Q: A tryptophan sits on a strand of RsfS, the ribosomal silencing factor of a Tissierellia bacterium, at the site chosen for a 66-residue minibinder.

The target sequence is: MNSNDIARLMMKKLKERQGEDLLAYDISTASLGADVLVIATGRNTRHASALADELAELGRDSGLTLASREGRASGGWILLDFESIIVNVLDPQNRDYYALERLWKEYPLLDESSQY

The starting binder is: MSVSAIVSRFIEALEESGPGKRSYLIRLMADLAEVLEENGFDEDEYYEAFQELMEEYRELRRRRRR

In silico complex, binder last:
Amino acid sequence: MNSNDIARLMMKKLKERQGEDLLAYDISTASLGADVLVIATGRNTRHASALADELAELGRDSGLTLASREGRASGGWILLDFESIIVNVLDPQNRDYYALERLWKEYPLLDESSQY
Amino acid sequence: MSVSAIVSRFIEALEESGPGKRSYLIRLMADLAEVLEENGFDEDEYYEAFQELMEEYRELRRRRRR
């Protein structure tokens, strides 16, 4: 299963668990050593943590190595580095404040929306 | 303060991290974006600064490879 397939599973899990404002960017061309960057919003810090826990388990079950799990002290921005996939789960306040999508807007989205 | 001066400070922070973690790069990019916004720089200057920081990270990765 390639990085895009695993990232799509993560997106489905996030949606199933009521994650919001879900984005997955194909960053394979950025030469940063990762293929996909995922951004998600939980309703609050506790929900963001629960989403991150679910994704850590899914990544492990998919054969990924969780190289690091990092977060701000408040728990409002959790970063999971699976090497090929980087996941960011934020609460609503931090999602709006950092607006991470502006850093990656030049990269195509991995979503399954038809463009044709 | 110029975009170049601001970016240089963030490049120094990235270099001090040693081999350069991607998680640290992403956090620095978010902080850089915030500082640039506070100083009123336009989108082209913002994008250019972002690319400079990413390029330094790529350079640090290359130096780590044998």

What surrounds that tryptophan?

A: It is the target's Trp77. The strands also carry Glu70, Leu79 and Asp81, the helices Tyr98, Leu103 and Trp104, and the loops Leu32, Arg72 and Lys105. The binder faces them with its second and third helices. All structures and binding effects here are computed estimates, untested by experiment. Mutated residues are always the binder's, and the partners they touch are the target's. Each mutant is built on the incumbent, the best design so far, and compared with it.

Q: The first mutant has alanine in place of Ile26, which packs on Leu79 and Ile86, and leucine in place of Glu34, which touches Tyr97. Is predicted binding better, worse or the same?

A: Worse, with no reliable placement on the target. Alanine may leave a hydrophobic gap, though either mutation could be responsible.

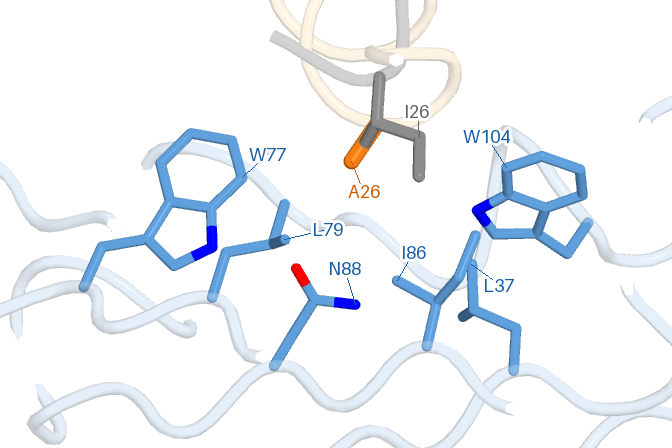
Alanine at 26 overlaid on the earlier pose near Leu79 and Ile86, with the old side chain gray, the new one orange and target residues blue. These views use one predicted model apiece and draw its polar contacts as dashes; the discussion ignores those that don't recur across predictions.

Q: Take arginine in place of Lys21, a loop residue without a steady partner, and proline in place of Glu37, which forms a salt bridge with Arg102. What happens to predicted affinity?

A: It falls sharply, and the pose becomes uncertain. Proline removes the charge and tends to disrupt helices, but the arginine may contribute too.

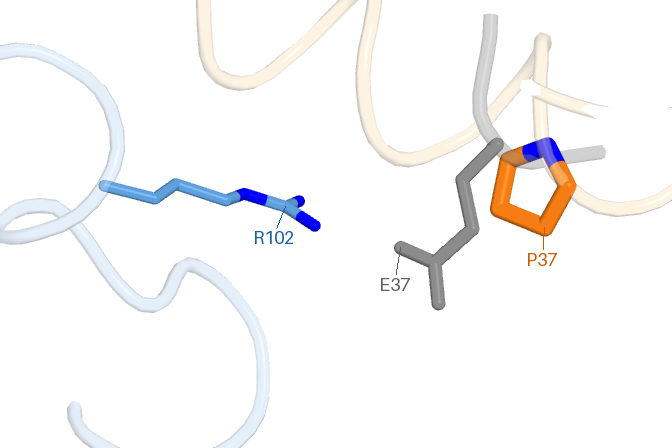
Proline at 37 overlaid on the earlier pose near Arg102.

Q: Next is isoleucine in place of Ser23, which hydrogen-bonds to Glu70 and touches Leu79, with leucine in place of Ala30, which touches Trp77. Would dropping this mutant mean missing a better predicted binder?

A: Yes, it is predicted to bind better and becomes the incumbent. The pose shifts. Ile23 packs on Glu70, Gly71, Trp77 and Leu79 and hydrogen-bonds to Glu70 through its backbone, while Leu30 reaches Tyr98, Leu100 and Leu103. Both larger side chains plausibly bury more hydrophobic surface, so the credit cannot be divided.

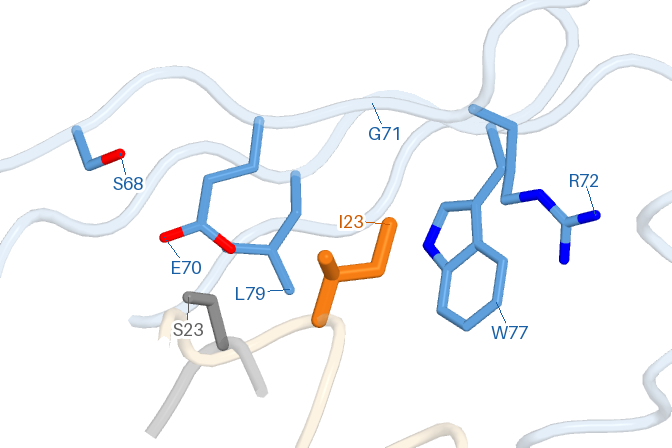
Isoleucine at 23 with Glu70, Gly71, Trp77 and Leu79.

Q: Consider phenylalanine in place of Leu25, which lies against Leu32, and valine in place of Ile26, now resting on Trp77. Is the pair deleterious in the model?

A: Yes, severely. The binder adopts a different pose, with Phe25 on Leu32 and Trp104, and Val26 on Leu79 and Ile86. Everything stays hydrophobic, which suggests that shape matters too.

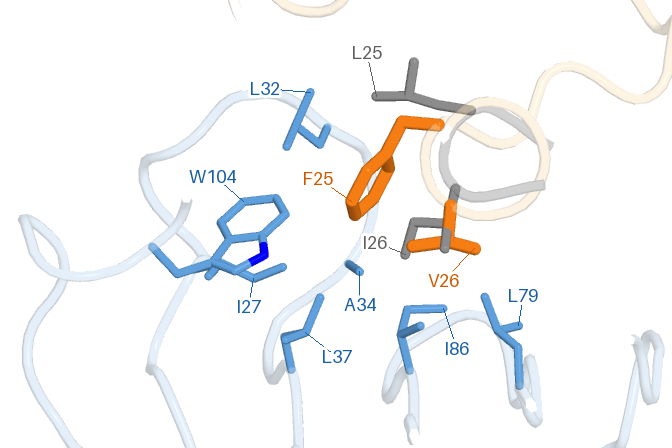
Phenylalanine at 25 and valine at 26 near Leu32, Leu79, Ile86 and Trp104, with the old binder overlaid on the new pose.

Q: Now glutamine goes in place of Leu30, on the Tyr98, Leu100 and Leu103 patch, and glycine in place of Glu55, which hydrogen-bonds to Ser31. How does predicted binding compare?

A: It is much worse, and no dependable pose emerges. A polar amide is a poor match for that oily patch, and glycine can loosen a helix. Either could explain it.

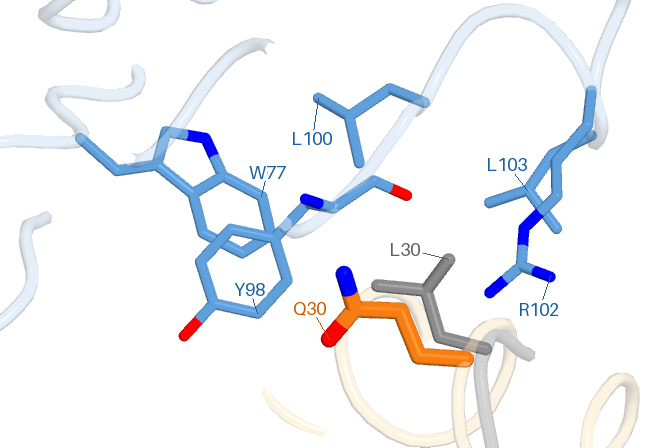
Glutamine at 30 overlaid on the earlier pose near Tyr98, Leu100 and Leu103.

Q: What does methionine in place of Arg58, which now packs on Leu32, do to computed affinity?

A: It raises it, and the mutation is carried forward. Met58 touches the same leucine. A flexible, uncharged chain probably suits that nonpolar neighbor better than a charged one.

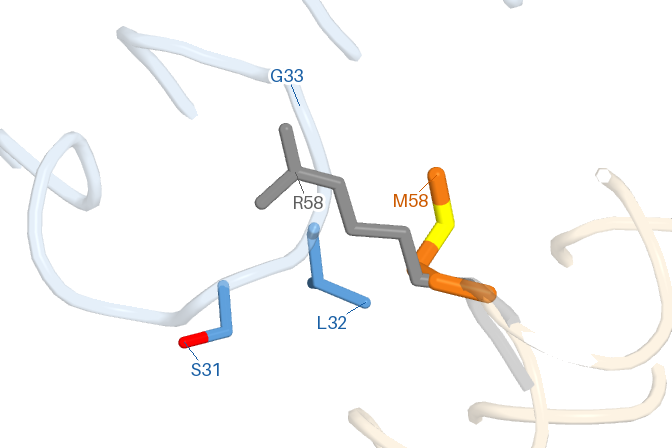
Methionine at 58 with Ser31, Leu32 and Gly33.

Q: Another mutant has arginine in place of Glu43, the salt-bridge partner of Lys105. Would skipping it cost a better predicted binder?

A: No, predicted binding declines steeply. The binder sits differently, with Arg43 hydrogen-bonding to the backbone of Asp96 and Tyr97. Reversing the charge likely turns attraction to Lys105 into repulsion.

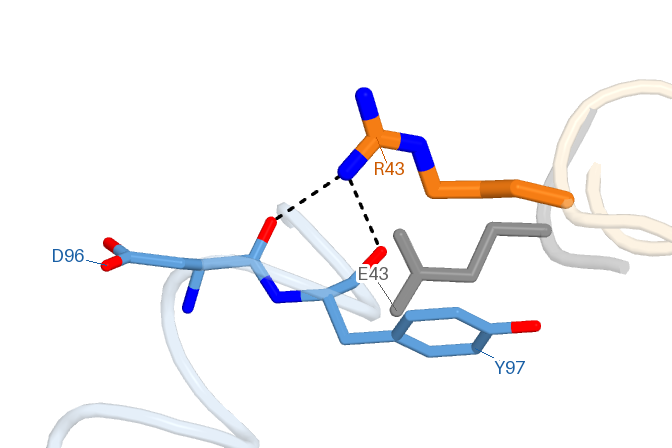
Arginine at 43 near Asp96 and Tyr97, with the old binder overlaid on the new pose.

Q: Arg27 packs on Trp77 and Tyr98, hydrogen-bonds to the latter, and lies near the like-charged Arg72. Glu55 now only grazes Ser31. Is lysine in place of Arg27, with serine in place of Glu55, predicted to be harmful?

A: No, it is about neutral, and the incumbent stays. Lys27 keeps Trp77 but loses Tyr98, and still holds a positive charge near Arg72. Ser55 and the binder's Gln51 gain hydrogen bonds to Ser31, so gains and losses may cancel.

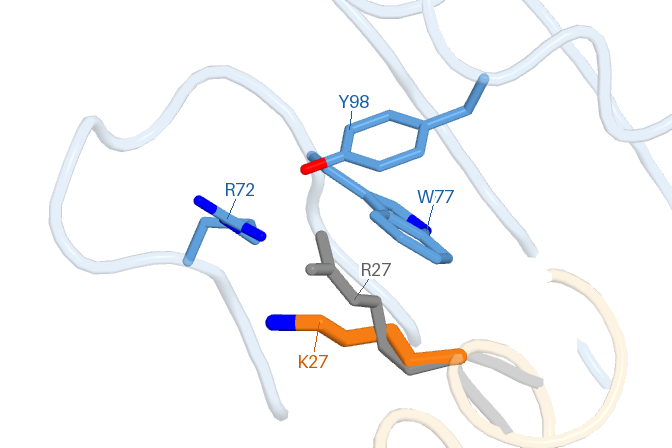
Lysine at 27 with Arg72, Trp77 and Tyr98.

Q: Take histidine in place of that same Arg27, and proline in place of Glu43, the partner of Lys105. Better, worse or unchanged in the prediction?

A: Far worse, with the binder's position unresolved. Proline removes the salt bridge and may distort the third helix, so histidine's own effect is unclear.

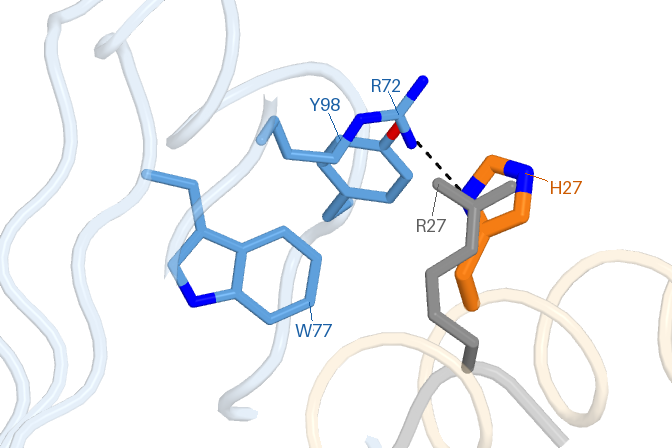
Histidine at 27 with Arg72, Trp77 and Tyr98.

Q: How does expected affinity respond to glutamine in place of both Ile26, which touches Trp77 and Trp104, and Arg27, on Trp77 and Tyr98?

A: It drops greatly, and the model settles on no convincing pose. A polar group against two tryptophans is a plausible cause, although position 26 is not changed alone.

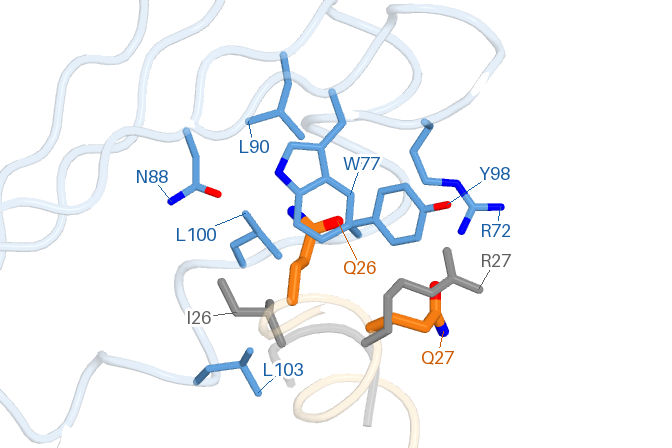
Glutamines at 26 and 27 overlaid on the earlier pose near Arg72, Trp77 and Tyr98.

Q: Tyr47 packs on Glu106 and Tyr107. Would leaving out lysine in place of Tyr47 mean overlooking a better predicted binder?

A: No, modelled binding declines. Lys47 finds no lasting partner, even with Glu106 nearby, and the binder's Glu43 stops packing on Lys105. The broad ring seems to provide support that a thin chain cannot.

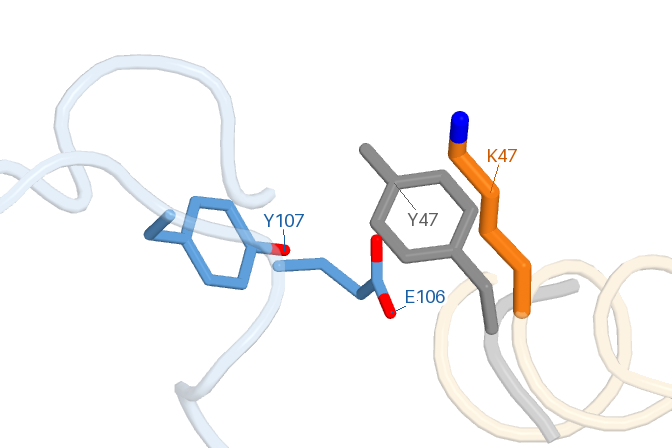
Lysine at 47 with Glu106 and Tyr107.

Q: Arg22 forms a salt bridge with Asp81, packs on Leu79 and Ile86, and hydrogen-bonds to Glu70 and the Leu32 backbone. Arg27 remains on Trp77 and Tyr98, near Arg72. Is lysine in place of Arg22, with glutamate in place of Arg27, deleterious in the model?

A: No, it is advantageous, and this mutant becomes the incumbent. Lys22 gives up Leu32 and Ile86 but keeps the rest. Glu27 leaves Tyr98, stays on Trp77 and forms a salt bridge with Arg72. Replacing repulsion with attraction is the likely benefit, though neither mutation is isolated.

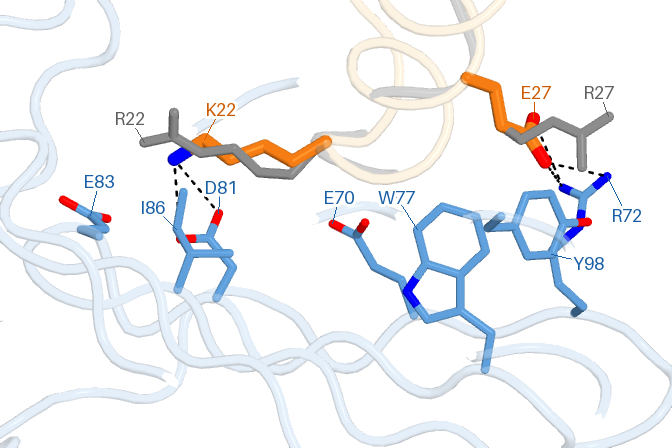
Lysine at 22 and glutamate at 27 with Glu70, Arg72, Trp77 and Asp81.

Q: With phenylalanine in place of Glu43, still paired with Lys105, is predicted binding stronger, weaker or similar?

A: Much weaker. Phe43 packs on Leu103, while the binder's Phe50 loses that leucine and its Met29 loses Trp104. The binder's Asp44 takes up a salt bridge with Lys105, but apparently this does not make up for losing Glu43 and the disturbed packing.

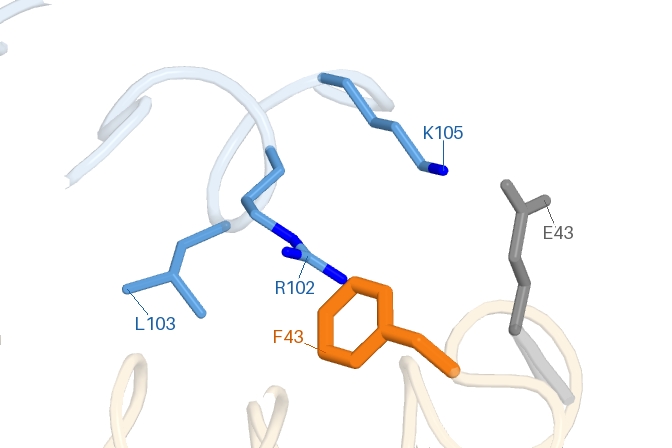
Phenylalanine at 43 near Arg102, Leu103 and Lys105, with the old binder overlaid on the new pose.

Q: In this incumbent, Tyr47 hydrogen-bonds to the Arg102 backbone and packs on Glu106. What does lysine in place of Tyr47 do to predicted affinity here?

A: It reduces it greatly, leaving no trustworthy pose. Again, lysine seems unable to stand in for the ring.

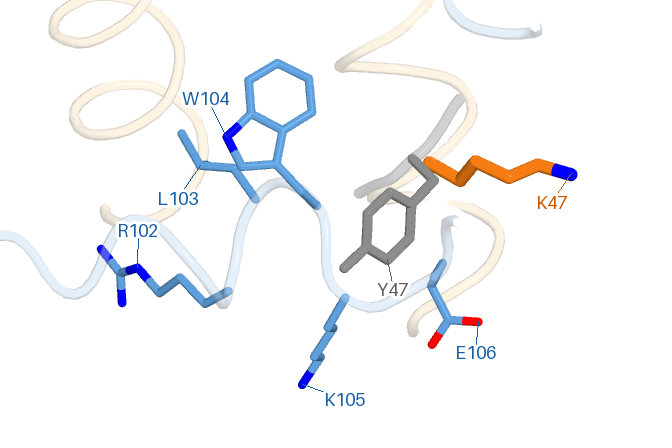
Lysine at 47 overlaid on the earlier pose near Arg102, Lys105 and Glu106.

Q: Then there is leucine in place of Phe50, which rests on Leu103, with methionine in place of Tyr57, which rests on Leu32. Would omitting them sacrifice a better predicted binder?

A: No, computed binding is far poorer. Leu50 only brushes Leu103, Met57 has no consistent contact, and the binder's Met29 loses Trp104. The slimmer side chains probably fail to fill the space the rings occupy, though their shares are unknown.

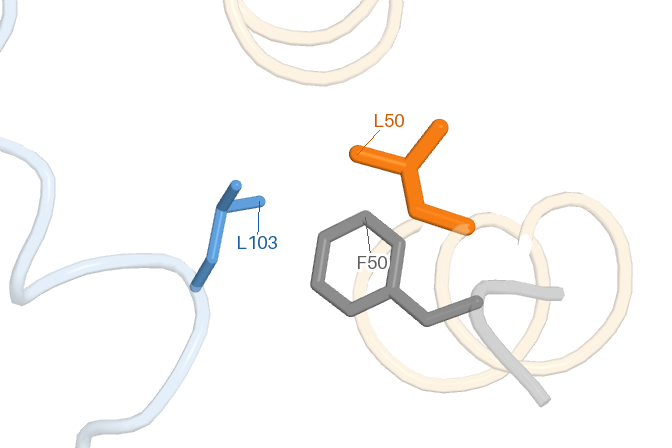
Leucine at 50 with Leu103.

Q: Lys21 now packs on Glu70, and Glu27 pairs with Arg72 beside Trp77. Is arginine in place of Lys21, with phenylalanine in place of Glu27, predicted to do harm?

A: Yes, a great deal, and the binder has no well-defined placement. Phenylalanine cannot form the salt bridge, but arginine at 21 appears in an earlier poor mutant too, so both are suspects.

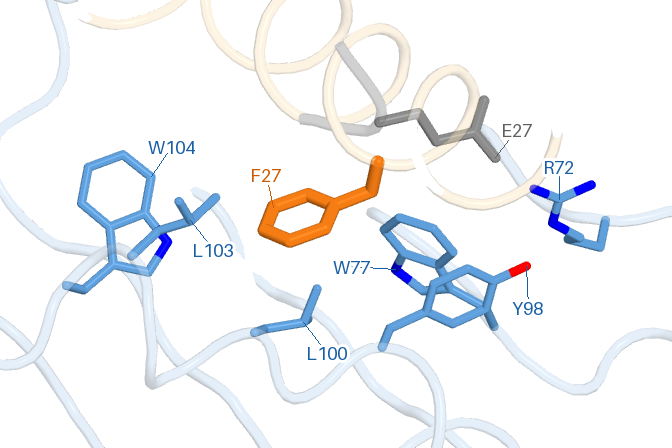
Phenylalanine at 27 with Arg72, Trp77 and Tyr98.

Q: Combine glutamine in place of Ala33, which has no regular partner, with lysine in place of Tyr47, the contact for Arg102 and Glu106. Is the prediction better, worse or the same?

A: Far worse. In a different pose, Gln33 hydrogen-bonds to Tyr97 and Tyr98, while Lys47 lies near the like-charged Arg102. The lysine is unfavorable by itself, and the new bonds evidently do not rescue it.

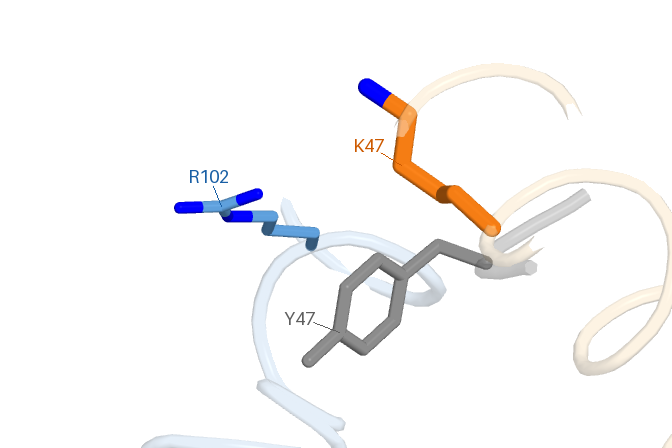
Lysine at 47 near Arg102, with the old binder overlaid on the new pose.

Q: What does isoleucine in place of Lys21, which touches Glu70, do to modelled affinity?

A: It lowers it sharply, and the pose is in doubt. One packing contact hardly explains so large an effect. The loop may depend on lysine's particular shape or flexibility.

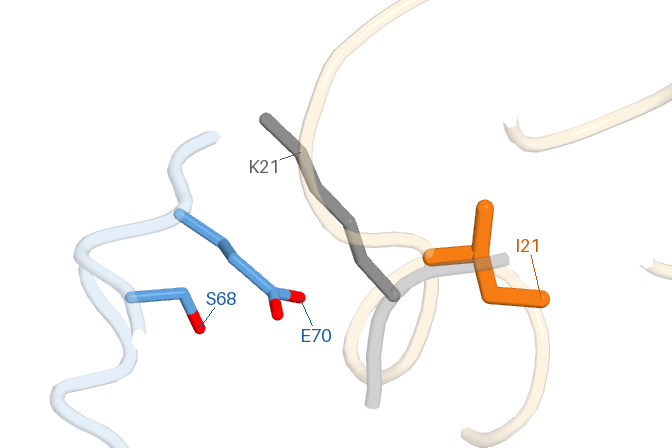
Isoleucine at 21 with Ser68 and Glu70.

Q: Which design comes out best overall?

A: The one carrying Lys22, Ile23, Glu27, Leu30 and Met58. It is predicted to bind far better than the start, with a confidently modelled interface.

Its sequence is: MSVSAIVSRFIEALEESGPGKKIYLIELMLDLAEVLEENGFDEDEYYEAFQELMEEYMELRRRRRR

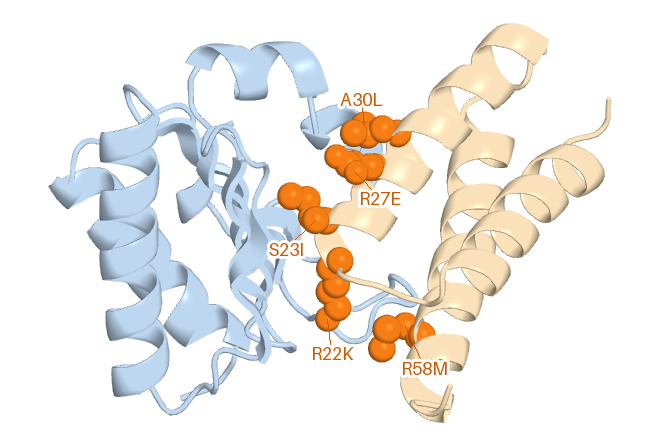
The final complex, with the target pale blue, the binder pale orange and side chains that differ from the start as orange spheres.

Q: What does this target want from a binder?

A: The predictions favor closely fitted hydrophobic side chains. On the binder's second helix, Ile23 and Ile26 cover the target's Trp77, Leu30 meets Tyr98 and Leu103, and Met29 meets Leu103 and Trp104. On the third helix, Phe50 packs on Leu103, while Met54, Tyr57 and Met58 gather around Leu32.

Around that packing they favor complementary charges: a positive residue at binder position 22 for the target's Asp81, and glutamates at 27 and 43 for its Arg72 and Lys105. They also favor keeping the binder's Lys21 and Tyr47.

Single mutations argue against arginine or phenylalanine at 43, lysine at 47 and isoleucine at 21. Less certainly, because the evidence comes from pairs, the predictions disfavor smaller or polar residues at 26, a polar residue at 30, losing the rings at 50 and 57, and prolines or glycines in the contacting helices.